The nanobody covers a largely helical surface of a DUF7344 domain-containing protein, where a hydrophobic patch lies alongside acidic side chains and a loop bearing proline and arginine. All structures and binding outcomes here are computed by a model, not measured.

Target sequence: MAIDPSSSEESAIDRWDRLHEILASQERRMIIYSLMDVPKERRIPLPDAAMTPESSWDQQRTSTRLRHHHLPKLVDAGYIRWESDPFCVQRGPRFAEVETMFDLIHDSISQFPKSLITGCEIYEKLYHDDR

Starting nanobody: QVQLVESGGGLVQAGGSLRLSCAASGRTSDISEVGWFRQAPGKERDIVAAILFINGLTYYADSVKGRFTISRDNAKNTVYLQMNSLKPEDTAVYYCNARTRIYGTLSGSESWGQGTQVTVSS

This is the structural model for those sequences.
Amino acid sequence: MAIDPSSSEESAIDRWDRLHEILASQERRMIIYSLMDVPKERRIPLPDAAMTPESSWDQQRTSTRLRHHHLPKLVDAGYIRWESDPFCVQRGPRFAEVETMFDLIHDSISQFPKSLITGCEIYEKLYHDDR
Amino acid sequence: QVQLVESGGGLVQAGGSLRLSCAASGRTSDISEVGWFRQAPGKERDIVAAILFINGLTYYADSVKGRFTISRDNAKNTVYLQMNSLKPEDTAVYYCNARTRIYGTLSGSESWGQGTQVTVSS
């Protein structure tokens, strides 16, 4: 039985692996949250879209991590497009995958154990608001 | 439903300042973004500034950058637009807009205030 090499990149298993890899960074998650909360066509500024109040004092280091590490990963997954000048981000063609995941997670945040809530400002806020 | 009431408009001389307020009531916990828009006579309604609630991200139209500041007071459910160095070109009706996010539905809603007039005399 022959497996088509070109189709293996598009398998559901591959898409889930990419999704989980993207989720493993707070800065990448913050970009996704920011994009979820604006109109689909909106381009939003970077590094601001990746920052939380507690991380705002280190914009230059955040911008460096974004340009060299996080943005390429998000683009490769199909979740965003970005531009360097002006430095901004918008939804990519596969954004629905990650949007659906977080829409469901946030809808059910009250069911999550506190080990996934306490110490994460965003989830503490969502947990409090959802109750 | 979210209800929005704008206030703080008025007549001011060029170079002056005004602070607009957008007071939100109703189901305010689901608000994800508040924006200020303006519409001059015979023109389309344009975005002026917005603030994203999850992380405090702000963004501004090029024509107002450095002169206007959007801010939020969570305790009062109020968003402000501080307008400095006003120009006659800023004359418009200013509208507050709130977007809400309803998790589990992949949808949300949008609410508008009735507007407040800002007139900048030369």

Numbering runs sequentially along each chain, without an antibody scheme. Initially, CDR1 forms a salt bridge to target Arg42, CDR2 covers target Met30, Tyr33 and Ile122, and CDR3 gathers around target Asp103. This design is the first baseline, and any variant that improves on the baseline replaces it.

## Variant 1

Problem: What do Asn55→Tyr in CDR2 and Thr105→Arg in CDR3 do?

Solution: Predicted affinity falls sharply. Asn55 originally touches target Met30 and hydrogen-bonds to Ser34, while the Thr105 backbone bonds to target Asp103. The larger side chains may crowd these sites, but the model cannot place the variant reliably.

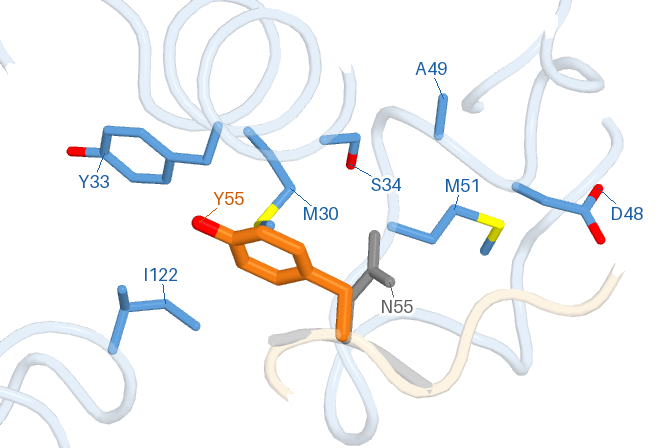
Asn55→Tyr overlaid on the earlier pose near target Met30 and Ser34, with the old side chain gray, the new orange and the target blue. These views use one predicted model apiece and draw its polar contacts as dashes; the text follows the consensus of the predictions, so the two can differ.

## Variant 2

Problem: How do Gly56→Asn in CDR2 and Arg99→Tyr in CDR3 fare?

Solution: The variant ranks better, and both substitutions enter the baseline. Arg99 meets only target Pro39, whereas Tyr99 lies against Asp37, Val38 and Pro39. Asn56 just grazes target Lys125, so broader packing by the ring is a plausible explanation, though neither substitution is tested alone.

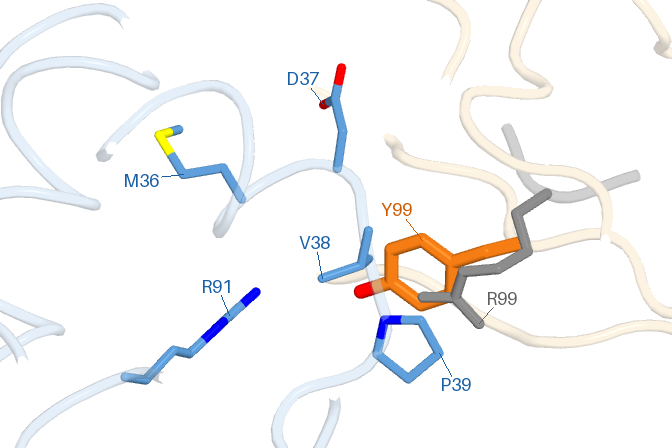
Arg99→Tyr beside target Asp37, Val38 and Pro39.

## Variant 3

Problem: What follows from Ser29→Phe in CDR1 with Thr105→Ser?

Solution: Predicted affinity hardly moves, so the baseline stays. Phe29 reaches target Asp129 where serine has no steady partner, and position 105 turns a glancing contact with target Asp103 into a backbone hydrogen bond. Added contacts need not improve a design.

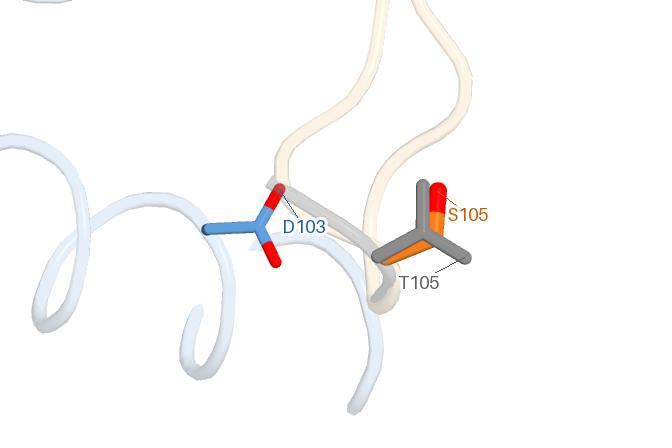
Thr105→Ser beside target Asp103.

## Variant 4

Problem: What happens with Tyr103→Ser and Gly104→Asp in CDR3?

Solution: Binding is less likely, by the model. Tyr103 packs against target Met36, Asp103 and His106 and hydrogen-bonds to Asp37; serine offers only a bond to target Asp107. Asp104 loses glycine's backbone bond to target Asp103 and brings negative charge near Asp107. Lost packing and repulsion may both contribute.

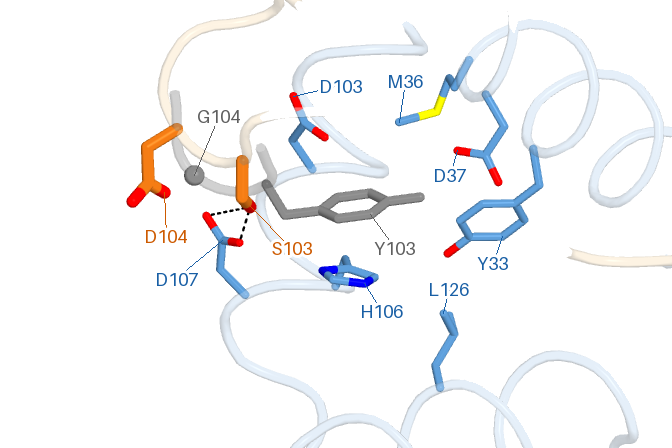
Tyr103→Ser and Gly104→Asp near target Asp103, His106 and Asp107.

## Variant 5

Problem: How does Leu52→Ile in CDR2 fare with Tyr99→Asp and Gly104→Ser?

Solution: The variant ranks far worse. Without a dependable pose, only the old contacts offer clues: Leu52 rests on target Ser34 and Asp37, Tyr99 covers target Asp37 through Pro39, and Gly104 bonds to target Asp103. Replacing the ring with an acid near target Asp37 is one possible cause.

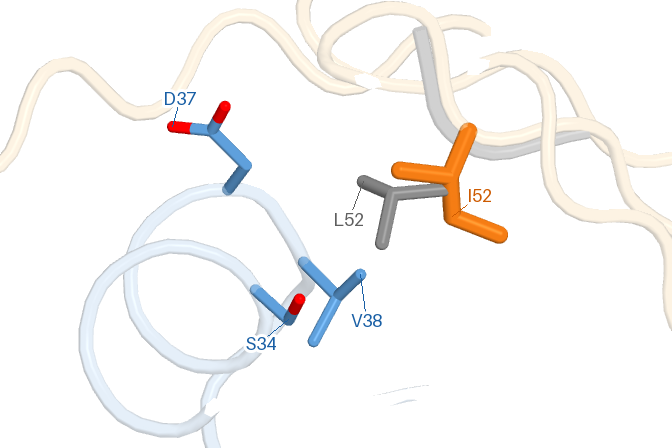
Leu52→Ile overlaid on the earlier pose near target Ser34, Asp37 and Val38.

## Variant 6

Problem: What do Leu52→Asn and Tyr103→Gln do together?

Solution: Predicted affinity drops steeply, and no trustworthy complex emerges. Polar amides probably cannot reproduce the packing of leucine against target Ser34 and Asp37, or of tyrosine against target Met36 and His106.

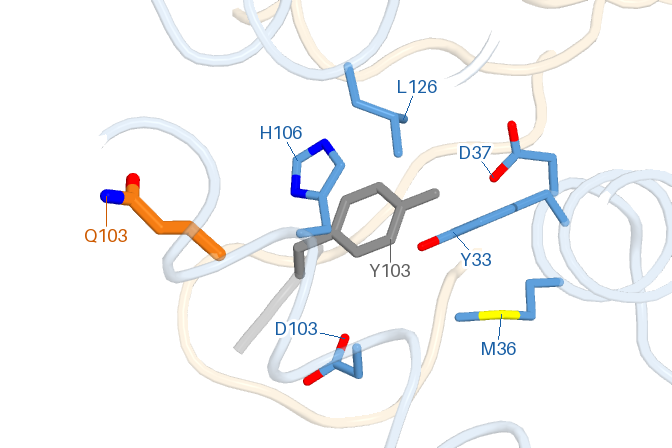
Tyr103→Gln overlaid on the earlier pose near target Met36, Asp37 and His106.

## Variant 7

Problem: Where does Glu33→Asp in CDR1 with Asn55→Ser rank?

Solution: It ranks about level with the baseline, which is retained. The shorter acid preserves packing against target Val38 and the salt bridge to Arg42. Ser55 gives up target Met30 and Ser34 and merely brushes Ile122, suggesting that asparagine's contacts are dispensable.

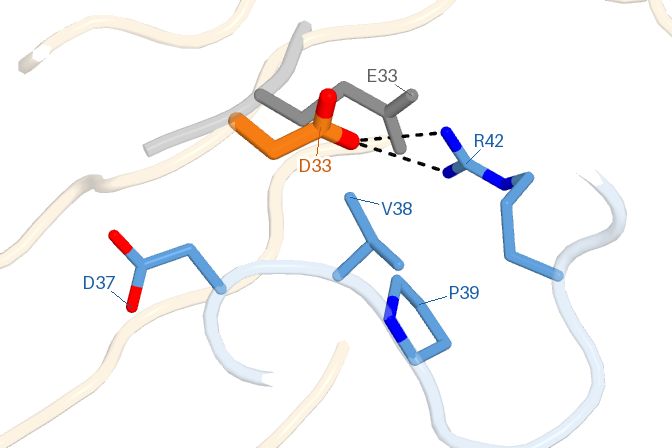
Glu33→Asp beside target Val38 and Arg42.

## Variant 8

Problem: What comes of Asp30→Thr in CDR1 with Thr105→Ser and Leu106→Gly in CDR3?

Solution: Predicted affinity rises, and all three join the baseline. Leucine's packing against target Glu99, Thr100 and Asp103 disappears, but binder residues 104 through 106 now all hydrogen-bond to target Asp103 through their backbone. Glycine may let the loop settle around that acid. Thr30 gains a faint contact with target Arg131. Individual contributions remain unresolved.

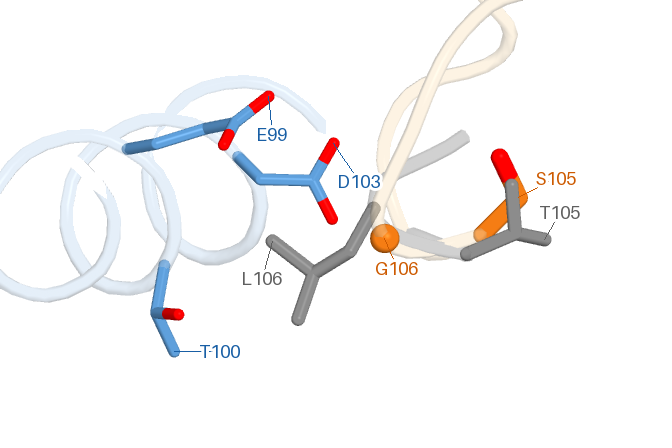
Leu106→Gly and Thr105→Ser near target Glu99, Thr100 and Asp103.

## Variant 9

Problem: How do Tyr59→Leu in CDR2 and Tyr103→Asn compare with the baseline?

Solution: The model finds binding much less likely. Leu59 touches target Arg42 and Pro45 but lacks the hydroxyl that bonds to Arg42. Baseline Tyr103 now packs against target His106, Asp107, Leu126 and Arg131 and bonds to Asp37 and Arg131. Asn103 bonds to target Asp103 and Asp107 instead, apparently too little compensation for the combined losses.

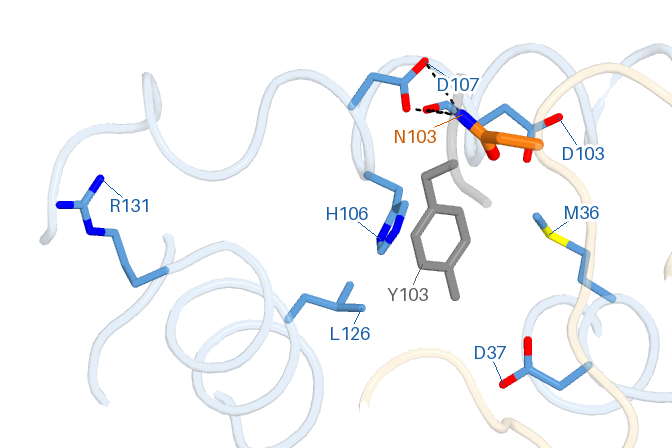
Tyr103→Asn among target Asp103, His106, Asp107 and Arg131.

## Variant 10

Problem: What is the effect of Ile54→Leu in CDR2 with Ser105→Thr?

Solution: Predicted affinity is essentially unchanged, and neither is kept. Leucine covers target Met30, Tyr33 and Ile122 as isoleucine does, and Thr105 retains the backbone bond to target Asp103. These conservative exchanges seem tolerated, although Gly104 loses its bond to the target backbone.

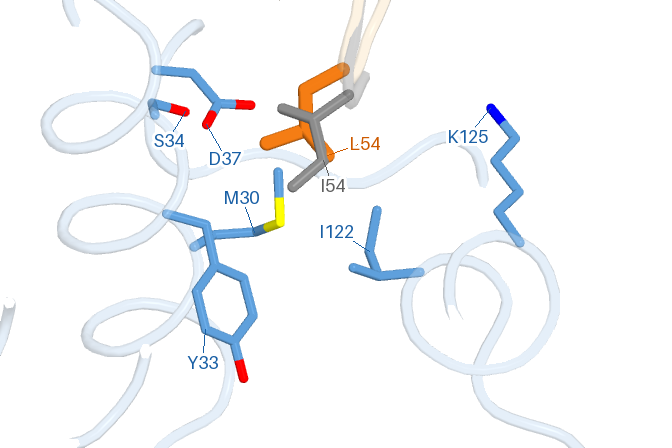
Ile54→Leu beside target Met30, Tyr33 and Ile122.

## Variant 11

Problem: What happens with Phe53→Val in CDR2 and Tyr103→Ile?

Solution: This pair ranks much worse. Ile103 only skims target Asp103, abandoning tyrosine's network, so hydrophobicity alone appears insufficient there. Neither side chain at binder position 53 steadily touches the target, though an effect on loop shape is possible.

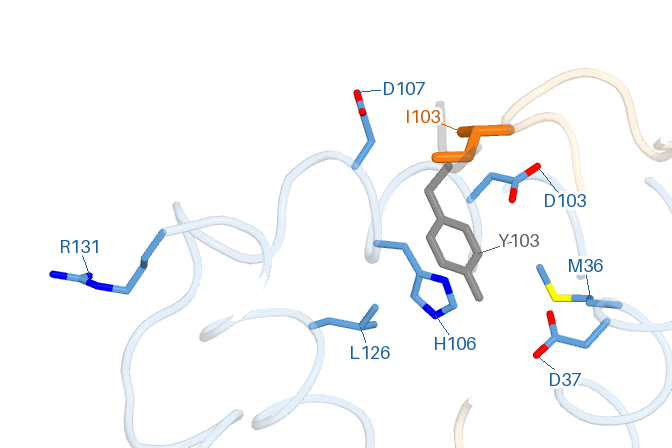
Tyr103→Ile near target Asp103, His106 and Leu126.

## Variant 12

Problem: How does Ser32→Ile in CDR1 fare with Arg101→Tyr and Glu110→Leu in CDR3?

Solution: Modelled affinity falls heavily, and the pose is uncertain. In the baseline, Ser32 bonds to the backbone of target Asp37, Arg101 forms salt bridges with target Glu99 and Asp103, and Glu110 touches target Pro39. Losing a hydroxyl and a positive charge plausibly suits this acidic surface poorly.

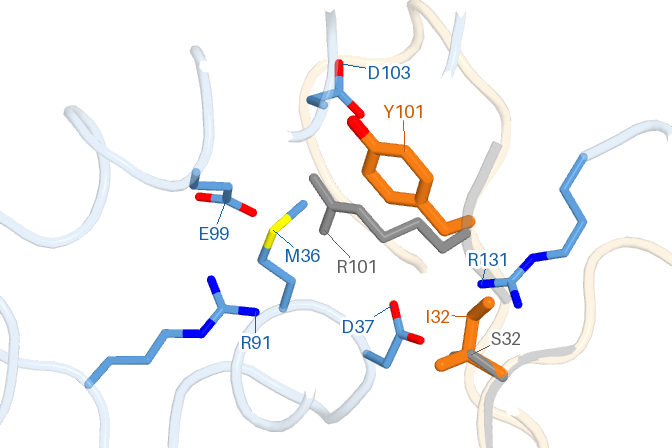
Arg101→Tyr and Ser32→Ile overlaid on the earlier pose near target Asp37, Glu99 and Asp103.

## Variant 13

Problem: What results from Leu52→Asn with Ile54→Leu?

Solution: The variant is far less likely to bind, by the model. Asn52 trades packing against target Ser34 and Asp37 for a hydrogen bond to Asp37, and Leu54 shifts from target Met30 and Tyr33 toward Lys125 and Leu126. Since variant 10 tolerates Leu54, suspicion falls on Asn52.

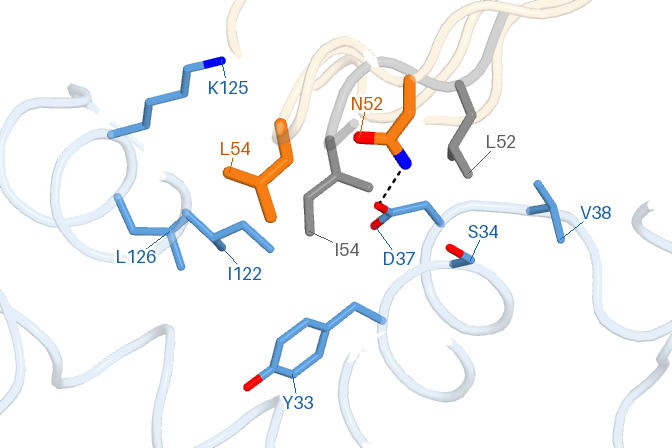
Ile54→Leu and Leu52→Asn near target Ser34, Asp37, Ile122 and Lys125.

## Variant 14

Problem: Where do Tyr99→Thr and Tyr103→Phe leave the design?

Solution: It ranks far below the baseline, with no reliable placement. Threonine is probably too small to span target Asp37 through Pro39, and phenylalanine lacks the hydroxyl for bonding to target Asp37 and Arg131. Either loss could matter.

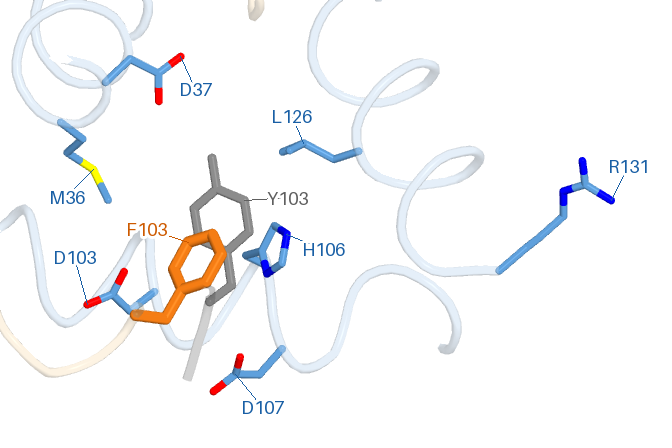
Tyr103→Phe near target Asp37, His106 and Arg131.

## Variant 15

Problem: What do Ile54→Phe and Tyr103→Asn do?

Solution: Predicted affinity takes a large fall. Phe54 keeps the hydrophobic patch and adds target Glu121 and Lys125, while Asn103 contacts only target Asp103 and Asp107. The loss of tyrosine's network, shared with variant 9, is the likelier cause.

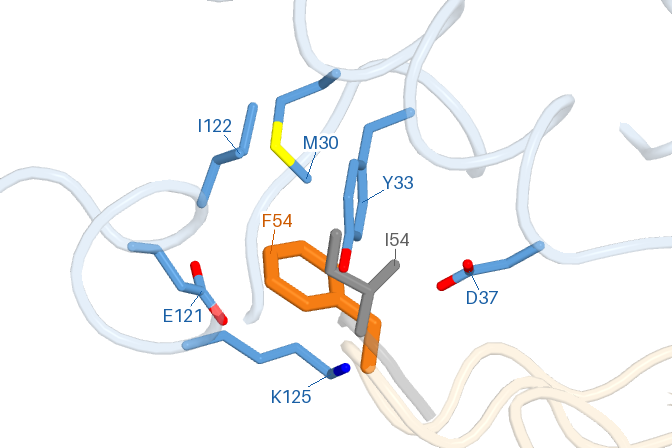
Ile54→Phe among target Met30, Tyr33, Glu121, Ile122 and Lys125.

## Variant 16

Problem: How does Ile54→Leu fare with Ile102→Tyr in CDR3?

Solution: The variant ranks worse. Leu54 preserves isoleucine's contacts, and either residue at 102 only grazes target Asp103. Neighbouring Tyr103 exchanges target Leu126 for Met36. Comparison with variant 10 points toward Tyr102, but the contacts do not clearly explain the decline.

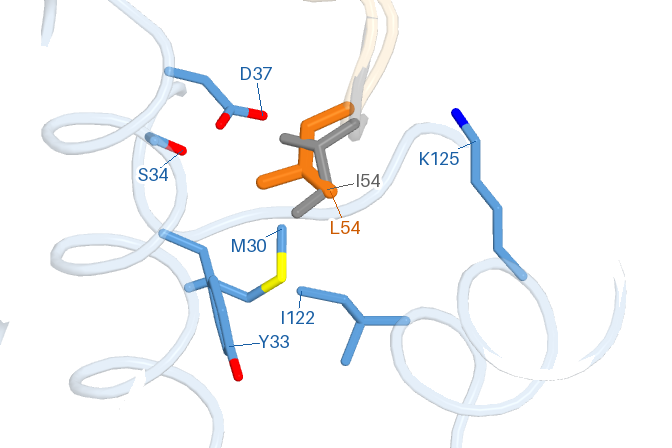
Ile54→Leu near target Met30, Tyr33 and Ile122.

## What the target wants

The best design is variant 8, which ranks far better than the start and has a confidently predicted interface. It carries Asp30→Thr, Gly56→Asn, Arg99→Tyr, Thr105→Ser and Leu106→Gly.

Final nanobody: QVQLVESGGGLVQAGGSLRLSCAASGRTSTISEVGWFRQAPGKERDIVAAILFINNLTYYADSVKGRFTISRDNAKNTVYLQMNSLKPEDTAVYYCNAYTRIYGSGSGSESWGQGTQVTVSS

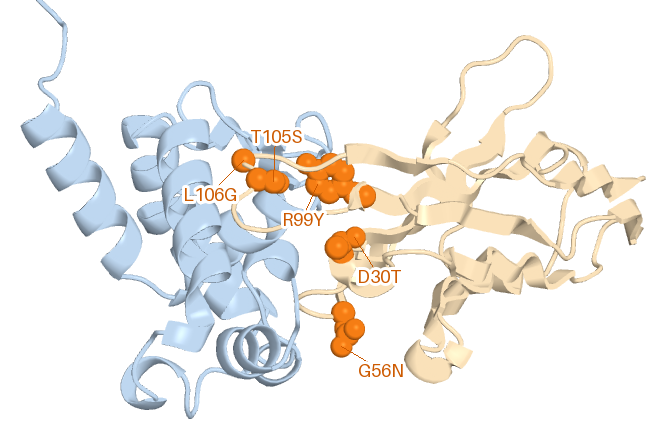
The final complex, with the target pale blue, the binder pale orange and side chains that differ from the start as orange spheres.

In CDR3, the predictions favor tyrosine at 99 against target Asp37 through Pro39, arginine at 101 pairing with target Glu99 and Asp103, and tyrosine at 103 for both packing and hydrogen bonds. Small residues at binder positions 104 through 106 appear to suit a backbone grip on target Asp103.

Elsewhere they favor serine at 32, leucine at 52, and isoleucine or leucine at 54 over the hydrophobic patch, with either acid at 33 and tyrosine at 59 holding target Arg42.

Because the substitutions come in groups, individual preferences are inferences. Still, the predictions argue against replacing binder Tyr103, making position 52 polar, removing the charge at 101, or putting acids at 99 or 104 beside the target's own aspartates.